# Mutating a nanobody against a bacterial helix-turn-helix regulator

The surface this nanobody covers is a patch of helices and adjoining loops, where glutamates and arginines sit beside small residues that leave the backbone exposed. It belongs to a bacterial helix-turn-helix transcriptional regulator.

Target: MKPMKHTEIKQQFGAAIRKLRMEQKMTQEELAGRTGLHRTYISEVERGERNVSLENIVKLANALRTHVSSVFLLIEKGE

Starting nanobody: QVQLAESGGGLVQAGGSLRLSCAASGRTSDINIMGWFRQAPGKERDFVAGINVGLGNTYYADSVKGRFTITRDNYKNTLYLQMDSLKPEDTAVYYCKGEVNLPRTGGVKDVWGQGTLVTVSS

Structure prediction before any mutation:
């Protein structure tokens, strides 16, 4: 198992969220509405511009109807 | 169990308005997300509008923003879609959807209504 670099995690997490959202044909507006987060925040997360809080990680995973662990497995498999 | 029943569809002229209703019955306290979808002939079912039941925030497809308004009456367990400035491309069968938490298994289940036809003539 190759260790993840902390300097890349925001970009990797954002890419995983974008991939899961797009697989469901869900817009950023829909994800924002499902999480209660602002659309601008969703856009920034997907671009890797936000250090996402633990609570927001959970909100995002729930809104995408997936497990938190599945999001990080996607990140790790994409290395 | 949750059951959803739509009503309010019909024929309307372009530029007109229509209000759809979706009555939810059964174990409605388990519904966490409600929304409207539509399916035009030969196309896939597309998202229209949604509401997070717990938070109350609403969200819309780009094609309907500013023209459609989703609301929910918590007392009556009824979801509404106010459709204004209707266009022929809004012609579709409109479906109500509920996303229902499954406490025993921890998953989420989709429940759909039967659909109501909206036809917008020019």

Numbering runs sequentially along each chain, without an antibody scheme. All structures and outcomes here are computed, with mutants judged by an interface score rather than by experiment.

At the start, the binder's CDR2 loop lies over target E30, G33 and R34, while CDR3 meets R34 and R65. Binder framework residues E44 and K65 form salt bridges with target K25 and E29, respectively. Each mutant is compared with the parent sequence, the best design so far, and only superior mutants are carried forward.

## I33W/L55V/Y59W

Q: Binder I33, in CDR1, grazes target R34, L55 brushes target T35 and G36, and Y59 rests on target E30, G33 and R34. What do two tryptophans and a valine do?

A: The mutant is far inferior by the score. No reliable pose emerges, so contacts cannot single out a cause.

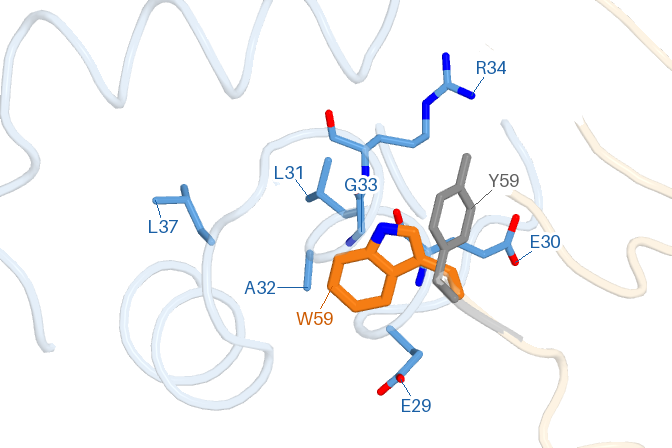
Y59W overlaid on the parent's pose near target E30, G33 and R34, with the old side chain gray, the new one orange and target residues blue. In every panel, a dashed line is a polar contact in that particular model; some don't hold up in repeat predictions, and the text doesn't count them.

## L55N/N57S/K109E

Q: These binder residues make only glancing contact: L55 with target T35 and G36, N57 with target A32, G33 and G36, and K109 with target R65. Does changing them matter?

A: By the score, the result is inferior. S57 settles against target G33, N55 stays peripheral, and E109 has no lasting contact, none of which clearly explains the drop.

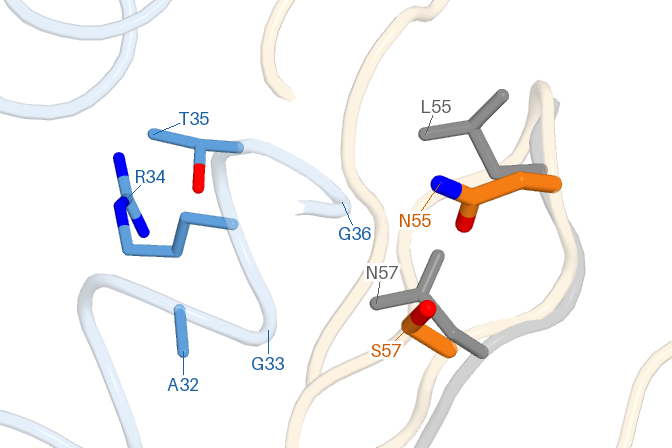
N57S and L55N beside target A32 through G36.

## L55F/Y59N/V108A

Q: Binder L55 skims target T35 and G36, Y59 covers target E30, G33 and R34, and V108 leans on target R65. What if the first grows and the others shrink?

A: This combination scores as far inferior and cannot be placed confidently. Smaller side chains at 59 and 108 may give up useful packing.

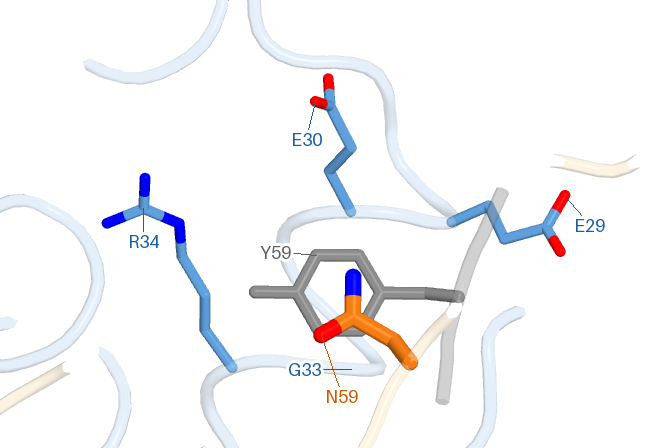
Y59N near target E29, E30, G33 and R34.

## L55G

Q: Binder L55 only just reaches target T35 and G36. What happens without its side chain?

A: Glycine is inferior by the score, and the pose becomes uncertain. With so little contact to lose, added flexibility in CDR2 is one possible reason.

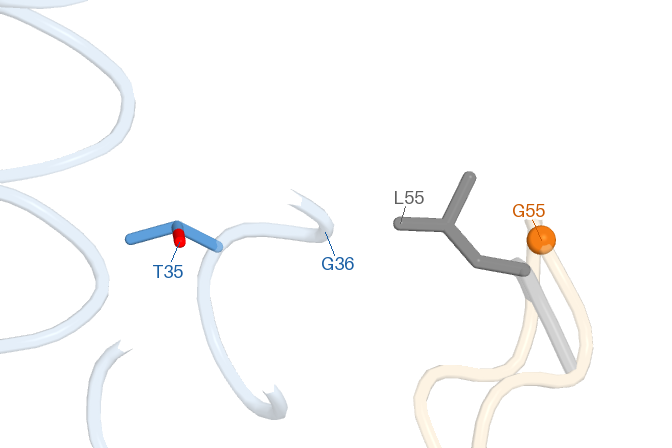
L55G beside target T35 and G36.

## Y59Q/K97Y/D110K

Q: Binder Y59 lies on target E30, G33 and R34. In CDR3, K97 sits near the like-charged target R65, with which D110 forms a salt bridge. How does replacing all three fare?

A: It is far inferior by the score, with no dependable pose. Losing the ring at 59 and reversing the charge at 110 could both contribute.

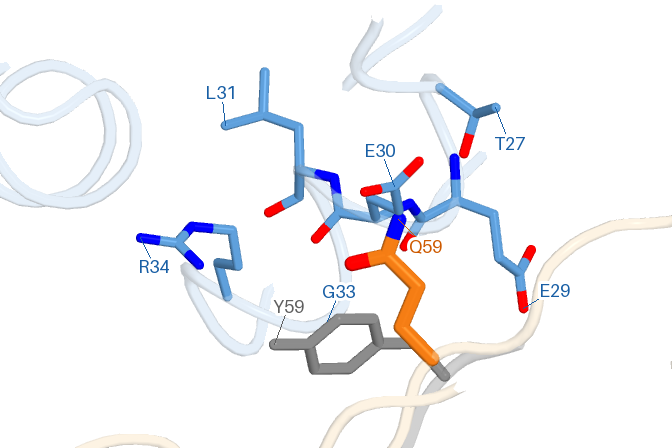
Y59Q overlaid on the parent's pose near target E29, E30, G33 and R34.

## I33Y/N57V/V108I

Q: Binder I33 brushes target R34, N57 skirts target A32, G33 and G36, and V108 presses on target R65. What does more nonpolar surface do here?

A: The score is about level, so the parent sequence stays. Y33 lies against target R34 and hydrogen-bonds to its backbone, V57 meets target G33, and I108 keeps the R65 contact. The contacts do not explain why no gain follows.

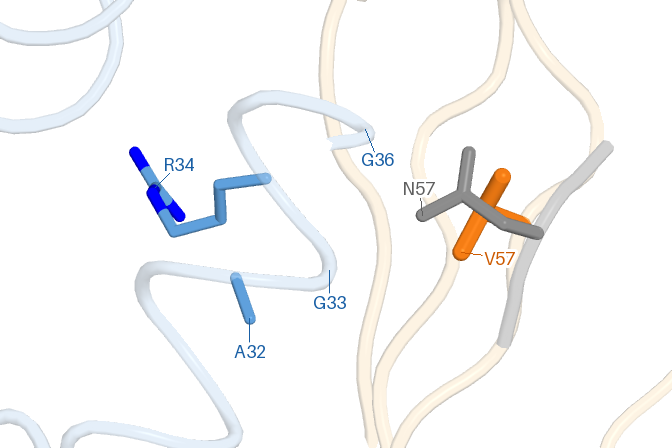
N57V near target A32, G33, R34 and G36.

## L55I/Y59E/E99I

Q: Binder L55 grazes target T35 and G36, Y59 covers target E30, G33 and R34, and E99 forms salt bridges with target R34 and R65. What comes of two isoleucines and a glutamate?

A: The score rates this mutant far inferior, and its placement is unresolved. Isoleucine cannot pair with the arginines, and E59 may be repelled by target E30.

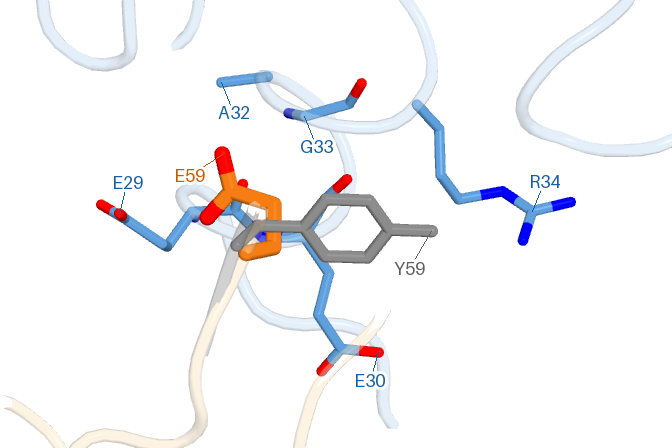
Y59E overlaid on the parent's pose near target E29, E30, G33 and R34.

## Y59W/K97D/V108T

Q: Binder Y59 contacts target E30, G33 and R34, while K97 lies near target R65 and V108 rests on it. How does a larger ring combine with a charge reversal and a threonine?

A: Together they are far inferior by the score. An acid near target R65 looks sensible, but without a trustworthy pose the loss goes unexplained.

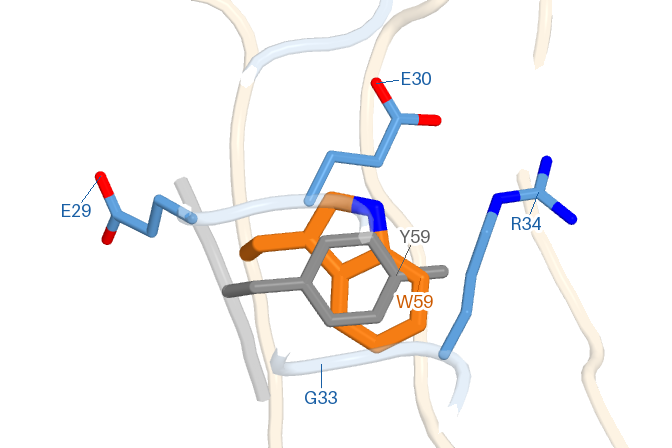
Y59W near target E29, E30, G33 and R34.

## D110Q

Q: Binder D110 pairs with target R65. What does a neutral amide do in its place?

A: Glutamine proves inferior by the score. It hardly reaches target R65, and binder K97 now lies near target R34 as well. The acid probably helps balance this cluster of positive charges.

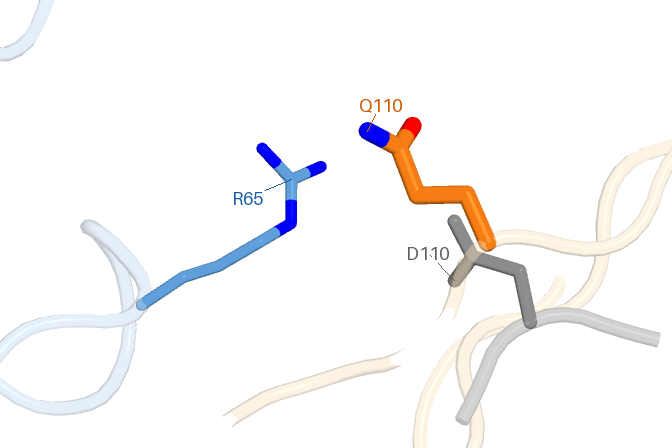
D110Q beside target R65.

## I33L/N52R/E99R

Q: Binder I33 skims target R34, N52 hydrogen-bonds to that residue's backbone, and E99 bridges target R34 and R65. What about a leucine and two arginines?

A: The outcome is far inferior by the score, with no convincing pose. Repulsion between the new arginines and the target's is a plausible cause.

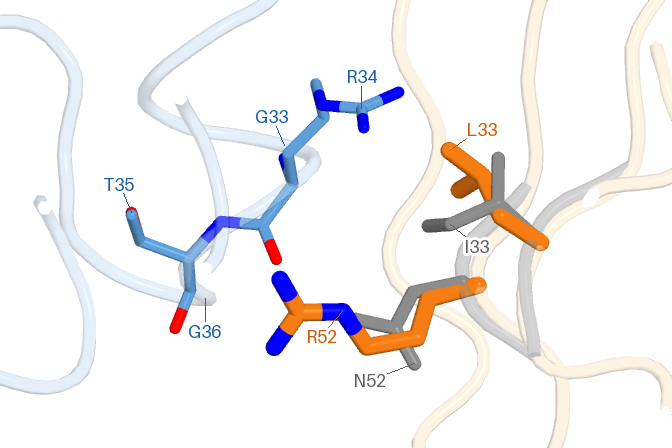
N52R and I33L overlaid on the parent's pose near target G33 through G36.

## K97R

Q: Binder K97 sits close to target R65. Does the form of its positive charge matter?

A: Arginine is inferior to lysine by the score. It approaches both target R34 and R65, which likely adds repulsion.

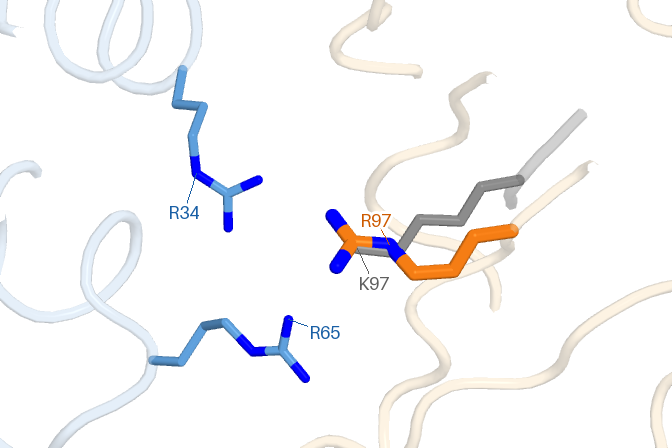
K97R near target R34 and R65.

## E99Y

Q: Binder E99 pairs with target R34 and R65 and also packs against the latter. How does an aromatic ring compare?

A: Tyrosine scores as far inferior and leaves the pose in doubt. As a single mutation, it suggests that the double salt bridge anchors the interface.

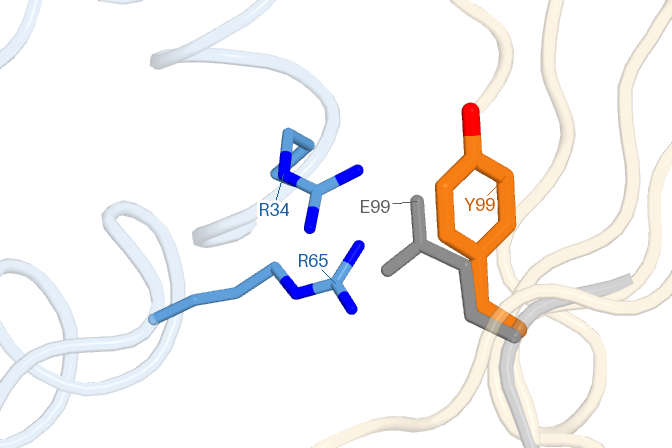
E99Y overlaid on the parent's pose near target R34 and R65.

## Y59W/V108Y/K109E

Q: Binder Y59 rests on target E30, G33 and R34, while V108 leans on target R65 and K109 grazes it. What do two larger side chains and an acid bring?

A: This mutant is superior by the score and becomes the parent sequence. W59 extends its packing to target E29, Y108 lies on target R65, and E109 makes no stable contact. Binder F47 loses touch with target E30.

Broader rings may cover the helix and the arginine better. Yet Y59W and K109E also appear in inferior mutants, so the credit belongs to the combination.

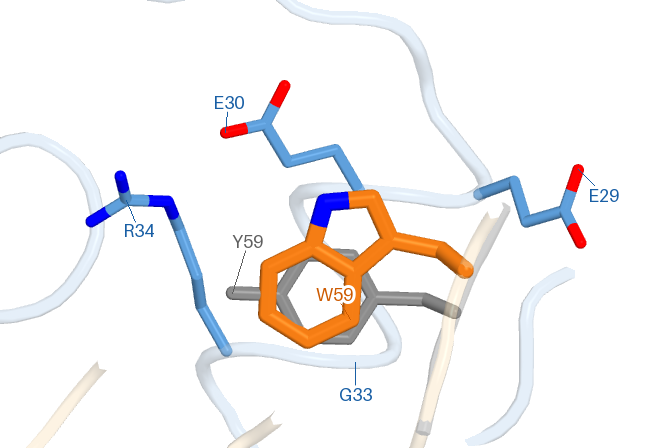
Y59W against target E29, E30, G33 and R34.

## I33W

Q: In the new parent sequence, binder I33 packs against target R34. What does tryptophan do on its own?

A: It is superior by the score and is kept. W33 hydrogen-bonds to the backbone of target R34 and spreads across R34, N62, A63 and R65. The large indole probably helps by spanning both parts of the site.

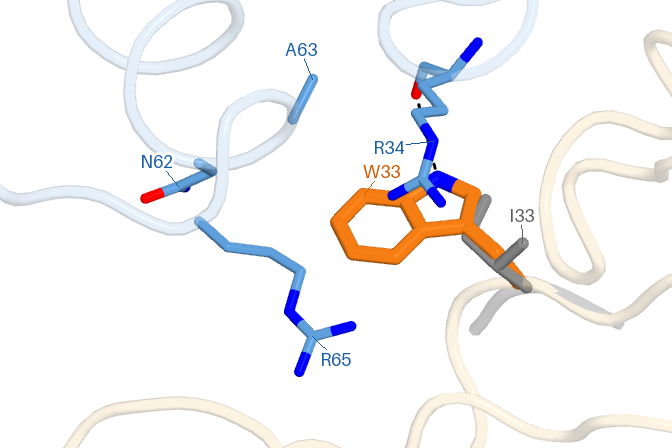
I33W among target R34, N62, A63 and R65.

## N52T/L55I/N57D

Q: Binder N52 now hydrogen-bonds to the backbone of target G33 and R34, L55 brushes target T35 and G36, and N57 sits on target G33. How do similarly sized substitutes fare?

A: They are far inferior by the score, and no firm pose results. Threonine may miss the backbone bonds, and aspartate cannot donate hydrogen bonds to nearby carbonyls.

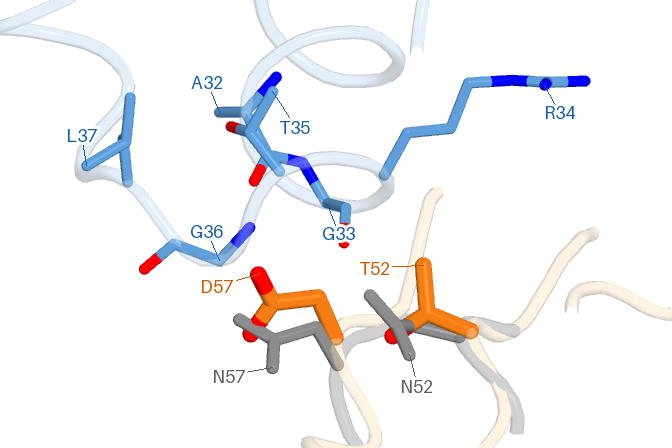
N52T and N57D overlaid on the parent's pose near target A32 through L37.

## G54D/L55V/N57S

Q: Binder G54 has no persistent target contact, L55 skims target T35 and G36, and N57 rests on target G33. What follows from an acid and two shorter side chains?

A: The score finds this mutant superior, and it is carried forward. S57 stays against target G33 and hydrogen-bonds to its backbone, V55 grazes target G36, and D54 finds no steady partner. Binder N52 loses its bond to target G33, and W33 its packing against target R65.

Serine's short hydroxyl may suit the exposed backbone, although N57S is never tested alone and also occurs in an inferior mutant.

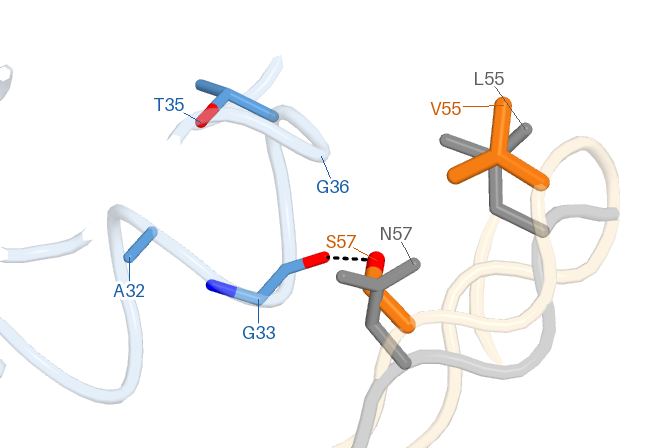
N57S and L55V near target A32, G33, T35 and G36.

## I33W/G54D/L55V/N57S/Y59W/V108Y/K109E

The best design carries these mutations. It is far superior to the start by the score, and its interface is confidently predicted.

Final sequence: QVQLAESGGGLVQAGGSLRLSCAASGRTSDINWMGWFRQAPGKERDFVAGINVDVGSTWYADSVKGRFTITRDNYKNTLYLQMDSLKPEDTAVYYCKGEVNLPRTGGYEDVWGQGTLVTVSS

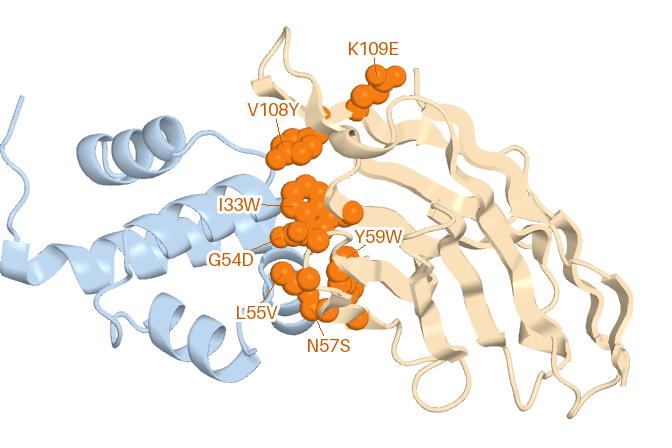
The final complex, with the target pale blue, the binder pale orange and side chains that differ from the start as orange spheres.

## What this target wants

The predictions favor acids facing the target's arginines: binder E99 pairs with R34 and R65, and binder D110 with R65. They also favor broad aromatics, with W33 over target R34, N62 and A63, W59 along the target's E29–R34 stretch, and Y108 on target R65. Of these rings, only W33 has its benefit isolated. Small polar side chains, binder N52 and S57, suit the backbone of target R34 and G33.

For predicted binding, avoid removing the acids at 99 and 110, placing arginine at 97, or trimming 55 to glycine. Every mutant without a ring at 59 is also far inferior, though each carries other mutations too.